A lone tryptophan sits in a loop at one end of a long, mostly helical binding site. The target is a WXG100 family type VII secretion target from an uncultured Blautia species.

Target sequence: MARSAFEIQMDYRNAIRQADSLSEIARELKNTANSGLQDCMAQISTSWTGDNSRAYTQKCTTLKTNIVRSADKLQKTAETIRRIAKNTYDTEMNALSIMQR

Starting minibinder, which lays two helices along the site: MEEVEEAEDAEEEVEEAAQQTIRWVVEFAEIMESSDDDDDPLSDEARYYAFLVTKFFLDPAVSLLKTAEKLEDWISSLKKKERSSKRKRKKKK

Folding the sequences together gives this model.
Amino acid sequence: MARSAFEIQMDYRNAIRQADSLSEIARELKNTANSGLQDCMAQISTSWTGDNSRAYTQKCTTLKTNIVRSADKLQKTAETIRRIAKNTYDTEMNALSIMQR
Amino acid sequence: MEEVEEAEDAEEEVEEAAQQTIRWVVEFAEIMESSDDDDDPLSDEARYYAFLVTKFFLDPAVSLLKTAEKLEDWISSLKKKERSSKRKRKKKK
């Protein structure tokens, strides 16, 4: 029935939409770490001095590194979701084709 | 099937990333609050930029949690299809 094919297509499209969202989030996180966070750290170091400022800035440096690593992992996760979604779509559409013959 | 388990792992990775982002937000907020004392006061400018750093992670954390919810829905669909496939194989002659 058309509902079954439509539902298979919508499940695929929804999964790809989520994978694309993850990829965009990952790109934004890397951009934030390499530009926005770095600029904020520079301003904080100028405006606030002492041991607490240095401790906060050091944690931000560690965070920058961790954000980039997390972003790379999210990109890999997005590709995994795309692969699973494609395999599931192909399998279900093939099964539907067989049943209709 | 292995794809359902792999999809569950992917969703867990997304949720873990969201939780880690939230933990960073909380930790930075706590450091900022504890650093504002008589001996080492935050300037208004430093406070503003520390607030901006905290905000960098709230929007991504919310987005990751929403994505994890949608992925959970998708995984539920995968599980239904796995059960149907097993039932159909039992009916084959």

All structures here are computed, so every effect on binding is a prediction rather than a measurement. Each variant is made from the incumbent, the best design so far. Mutated residues belong to the binder, and the partners they touch belong to the target.

S77Y replaces a serine in the binder's second helix that hydrogen-bonds to Asp11. In this model, it appears to leave the binder far worse at binding. The tyrosine only grazes Thr88, the hydrogen bond disappears and the binder shifts, perhaps to accommodate the ring.

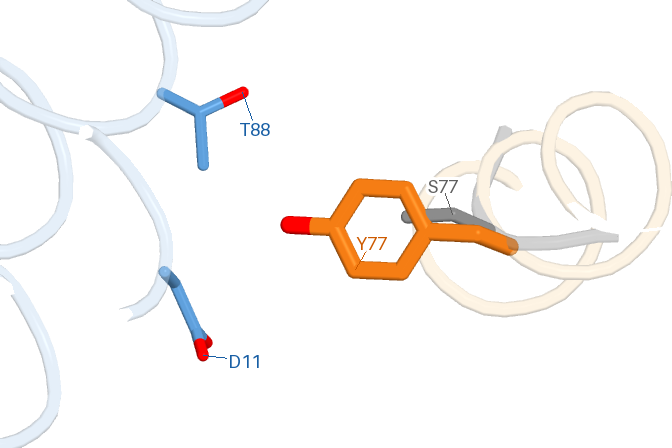
S77Y beside target Asp11 and Thr88, with the old side chain gray, the new one orange and target residues blue. The close-ups each come from a single predicted structure, whose polar contacts are dashed; the text goes by what most predictions agree on, which may be fewer bonds.

A17V+Y49K changes a first-helix alanine that brushes Ser70 and Leu74, and a second-helix tyrosine lying against Cys40, Gln43 and Ile44. Carrying both, the binder is predicted to be stronger, and it becomes the incumbent. Val17 now nestles against Ser70 and Leu74, plausibly filling a gap, while Lys49 hydrogen-bonds to Gln43. Either could supply the gain.

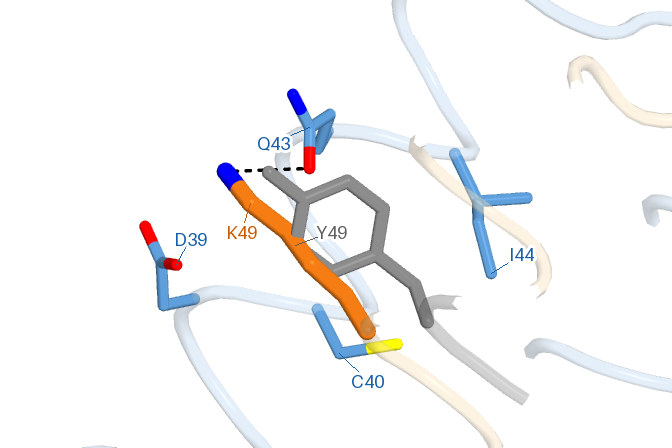
Y49K near target Cys40, Gln43 and Ile44.

D39V alters the end of the first helix, where aspartate has no lasting partner. Against the incumbent, this variant roughly ties on predicted affinity and is set aside. Valine finds no partner either, which probably explains the tie.

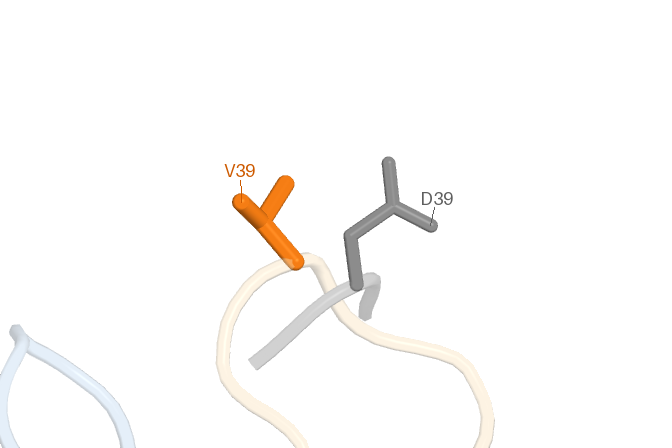
D39V, with no target residue near enough to draw.

F28R+I31F+F57Q changes three hydrophobic residues. Phe28 touches Lys59, Cys60 and Leu63; Ile31 touches Tyr56 and Lys59; Phe57 lies among Leu29, Leu37, Ile67 and their neighbors. The model suggests this may render the binder far less potent. No reliable pose emerges, possibly because polar side chains are costly to bury against so oily a surface.

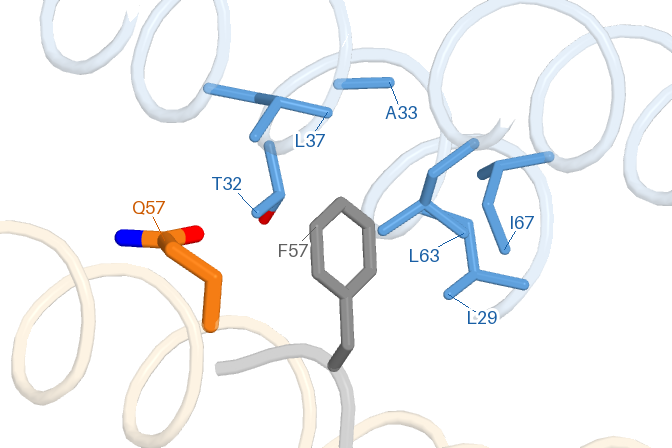
F57Q, overlaid on the earlier pose, among target Leu29, Leu37, Leu63 and Ile67.

P41M+S63V+L64F alters a loop proline grazing Trp48, a serine against Ile25, and a leucine against Ile25 and Leu74. Modeled binding appears far worse. The pose moves, Val63 scarcely reaches Ile25, and Phe64 trades Ile25 for Leu29, while Met41 only skims the target's loop. Extra bulk may disturb the fit between helices.

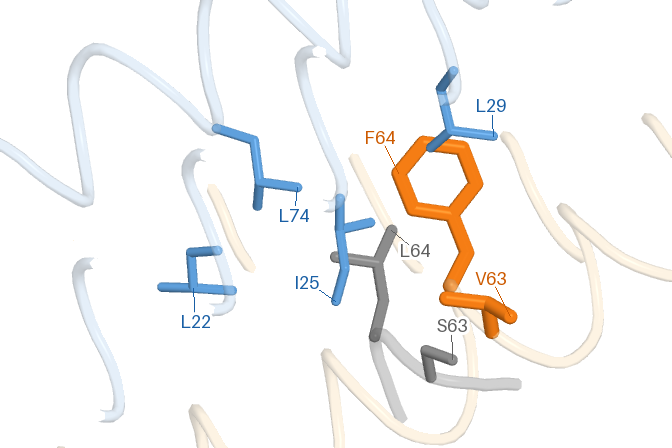
S63V+L64F facing target Leu22, Ile25, Leu29 and Leu74.

E6M+A10R+L64D replaces a glutamate salt-bridged to Arg83, an alanine brushing Thr77 and Ile81, and that same leucine. With these mutations, the binder is expected to be far weaker, and it cannot be placed with confidence. Losing an ion pair and pointing a carboxylate at hydrophobic side chains are both plausible causes.

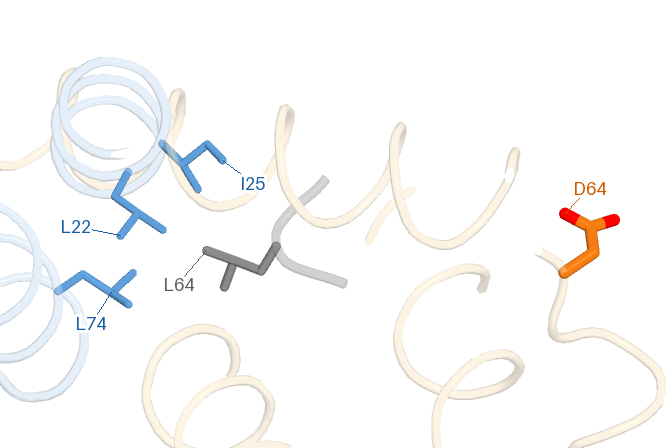
L64D, overlaid on the earlier pose, near target Leu22, Ile25 and Leu74.

S34Q lengthens a first-helix residue in glancing contact with Asn52. The variant about matches the incumbent on computed affinity and is not kept. Glutamine also merely brushes Asn52, so its added reach seems to go unused.

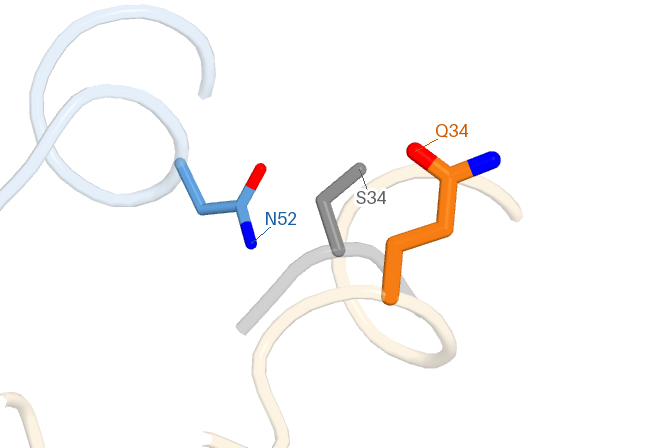
S34Q beside target Asn52.

V14N+I31L changes two first-helix residues, one resting on Leu22 and the other on Tyr56 and Lys59. The prediction is a far less potent binder. Asn14 leaves Leu22 and only grazes Leu74, and Leu31 holds no steady contact. Polarity at 14 or altered branching at 31 could be responsible, since even leucine and isoleucine fill space differently.

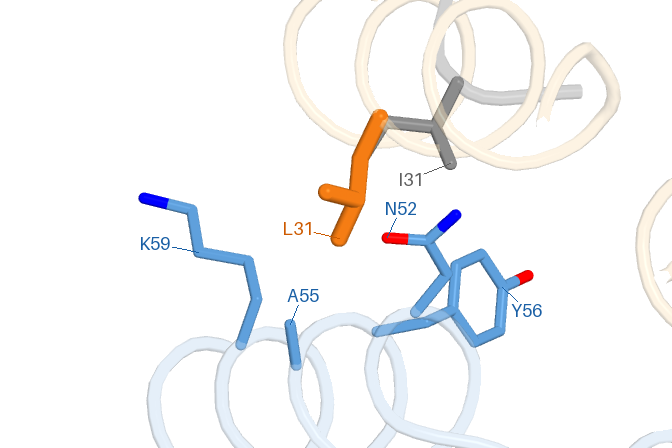
I31L near target Asn52, Ala55, Tyr56 and Lys59.

W24D+S35I+A46L replaces a tryptophan covering Leu63, Asn66 and Ile67, a serine against Trp48, and an alanine just reaching Ile44. In this model, the trio appears to improve binding, and it is carried forward. Ile35 and Leu46, one from each helix, both meet Trp48 and Tyr56, and Leu46 also presses on Ile44. Asp24 retains only Asn66, so the new hydrophobic packing may outweigh the lost ring.

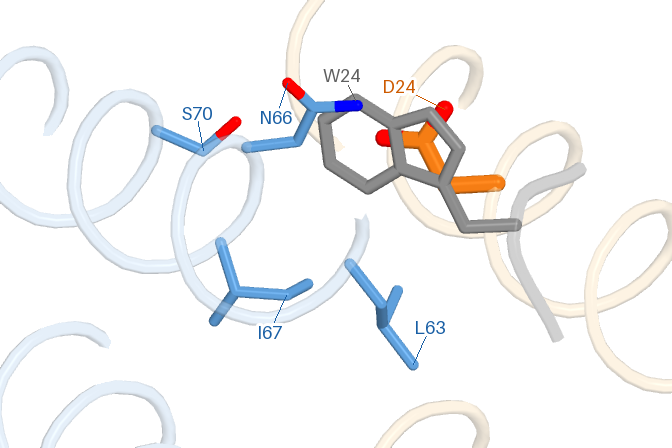
W24D near target Leu63, Asn66, Ile67 and Ser70.

E27D+L42M+K49Y alters a glutamate paired with Lys59, a loop leucine on Trp48, and the lysine that touches Cys40 and hydrogen-bonds to Gln43. Carrying these, the binder is predicted to be little different, and the incumbent stays. The shorter Asp27 loses the salt bridge, Met42 adds Tyr56, and Tyr49 rests on Cys40 and Gln43. Added packing may offset the lost polar bonds.

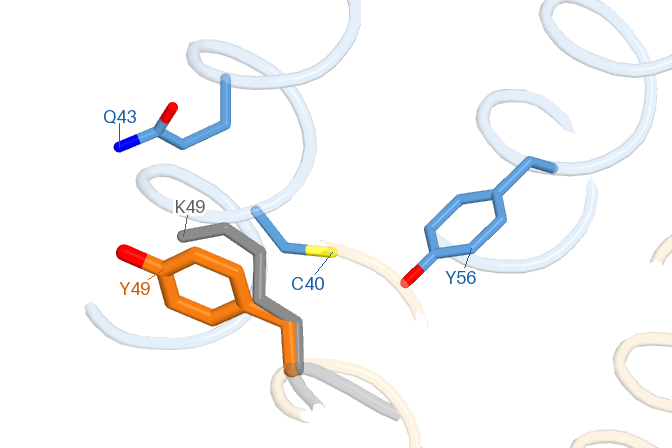
K49Y with target Cys40, Gln43 and Tyr56.

L46D+P60M+L78F spans the second helix, where Leu46 contacts Ile44, Trp48 and Tyr56, Pro60 contacts Leu29, and Leu78 contacts Thr88. Predicted affinity is roughly level with the incumbent's, so none is kept. In a shifted pose, Asp46 hydrogen-bonds to Ser47, Met60 adds Thr32, Ala33 and Ile67, and Phe78 moves to Ile84. Gains at 60 could be masking losses at 46.

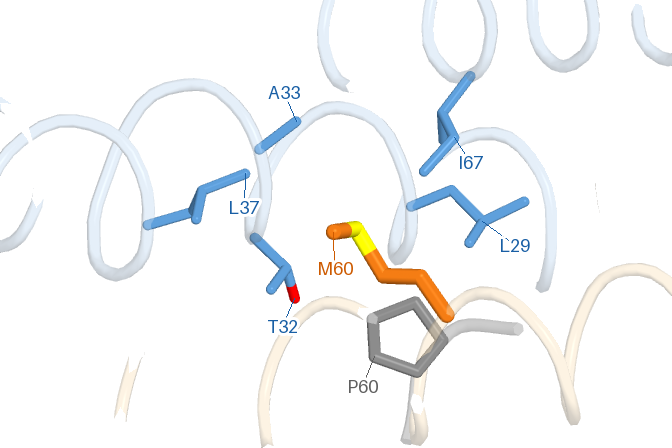
P60M among target Leu29, Thr32, Ala33 and Ile67.

A7E+D38F changes opposite ends of the first helix, which lightly touch Ile84 and Asn52 respectively. By the model's estimate, the pair may make the binder less potent. Glu7 settles on Ile84 and Phe38 on Trp48, but binder Leu42 loses Trp48 and binder Glu3 loses its hydrogen bond to Asn87. The new contacts may come at the expense of better ones.

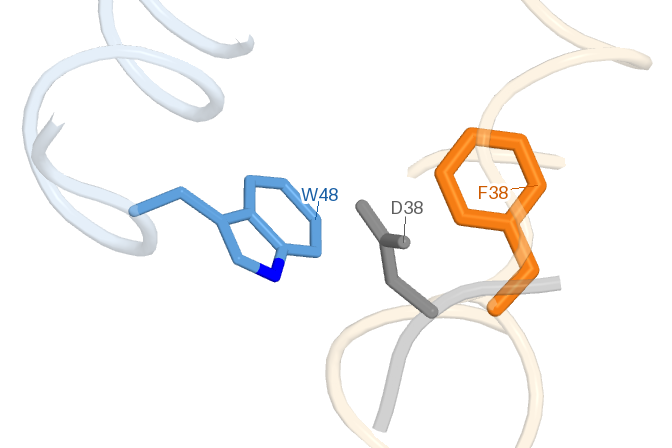
D38F beside target Trp48.

V17D+E45Y+F57R replaces the valine against Ser70, Lys73 and Leu74, a glutamate skimming Gln43, and the phenylalanine amid Leu29, Leu63 and Ile67. Computed binding appears far worse, with no trustworthy pose. Placing charges at two hydrophobic contacts is the likely trouble, though no mutation is tested alone.

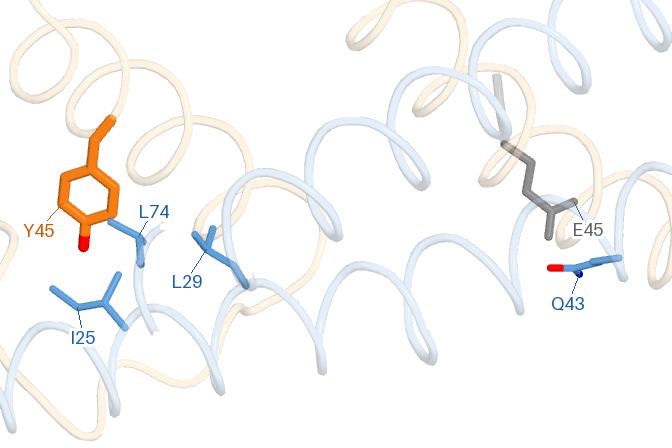
E45Y, overlaid on the earlier pose, with target Ile25, Leu29, Gln43 and Leu74.

E6Y+E13S+L46M changes the glutamate paired with Arg83, another grazing Lys73 and Thr77, and the leucine on Ile44, Trp48 and Tyr56. This binder is expected to be far weaker than the incumbent. The pose slips, neither Tyr6 nor Ser13 holds a partner, and Met46 lacks the Tyr56 contact. Removing two acids opposite basic target residues may contribute.

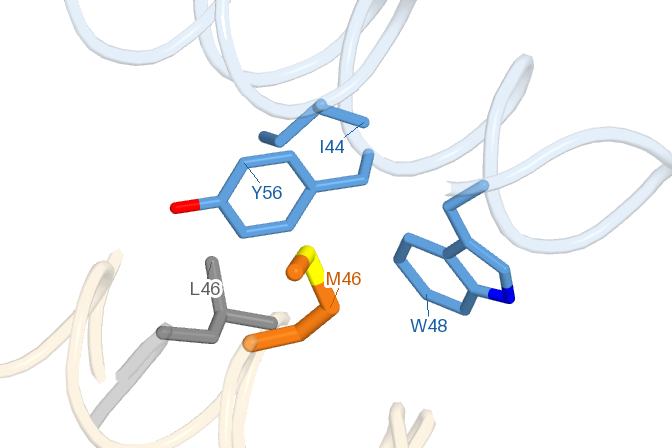
L46M near target Ile44, Trp48 and Tyr56.

D39V returns on the present incumbent, whose Asp39 still has no steady partner. The variant wins on predicted affinity and is kept. Val39 now lies against Trp48 and Tyr56, although binder Leu42 gives up Trp48. The two tests of D39V differ only by W24D+S35I+A46L, which presumably positions this helix end within reach of the aromatic rings.

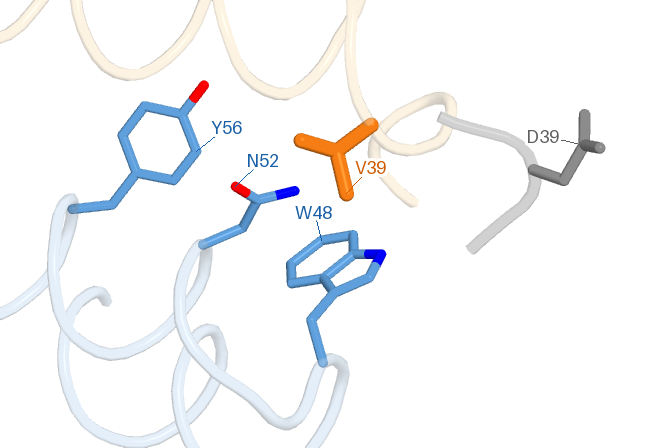
D39V near target Trp48, Asn52 and Tyr56.

E45Q+V53F alters the glutamate brushing Gln43 and a second-helix valine against Gly36 and Leu37. The model indicates that this may leave the binder less potent. Gln45 still only brushes Gln43, while Phe53 meets Thr32 and Leu37, and binder Phe28 loses Cys40 and Cys60 but gains Leu63. The larger ring may crowd the central packing.

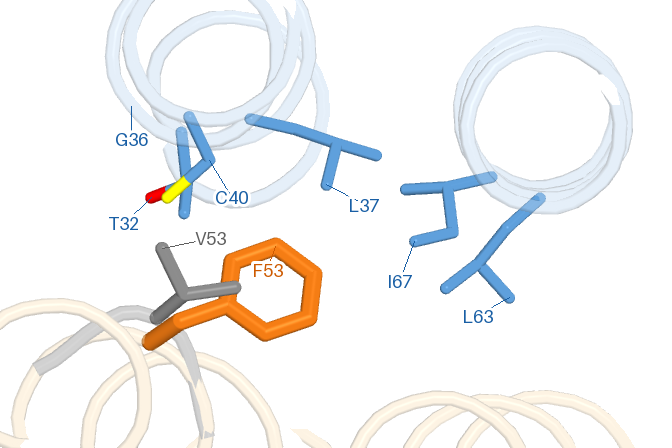
V53F among target Thr32, Gly36, Leu37 and Cys40.

The best design overall carries A17V+W24D+S35I+D39V+A46L+Y49K. It is predicted to bind far better than the start, with a confidently modeled interface.

Final sequence: MEEVEEAEDAEEEVEEVAQQTIRDVVEFAEIMESIDDDVDPLSDELRYKAFLVTKFFLDPAVSLLKTAEKLEDWISSLKKKERSSKRKRKKKK

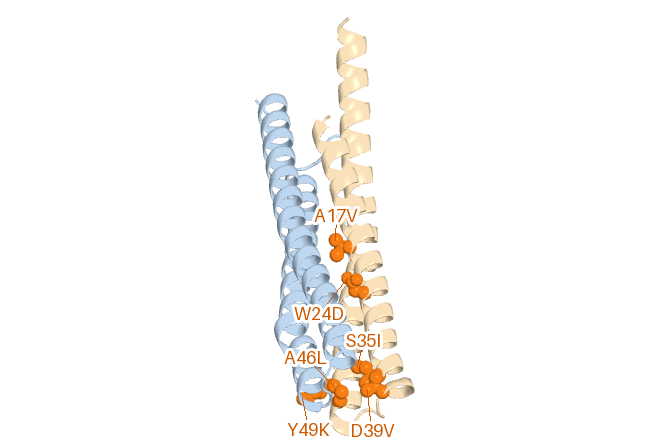
The final complex, with the target pale blue, the binder pale orange and the mutated side chains as orange spheres.

The predictions favor aliphatic side chains at binder positions 35, 39 and 46, gathered around target Trp48 and Tyr56. Only Val39 earns individual credit, and only once the earlier mutations are present. Along the helices, the favored binder keeps Val14, Val17, Phe28, Ile31, Val53, Phe57 and Leu64 as a hydrophobic strip. Polar links complete it: binder Glu3, Glu6 and Lys49 meet target Asn87, Arg83 and Gln43 respectively, although tyrosine also seems tolerable at 49.

The predictions disfavor tyrosine at binder position 77. On the less direct evidence of combined mutations, they also disfavor polar or charged residues in the hydrophobic strip, aromatic bulk at 53 or 64, and loss of the acid at 6.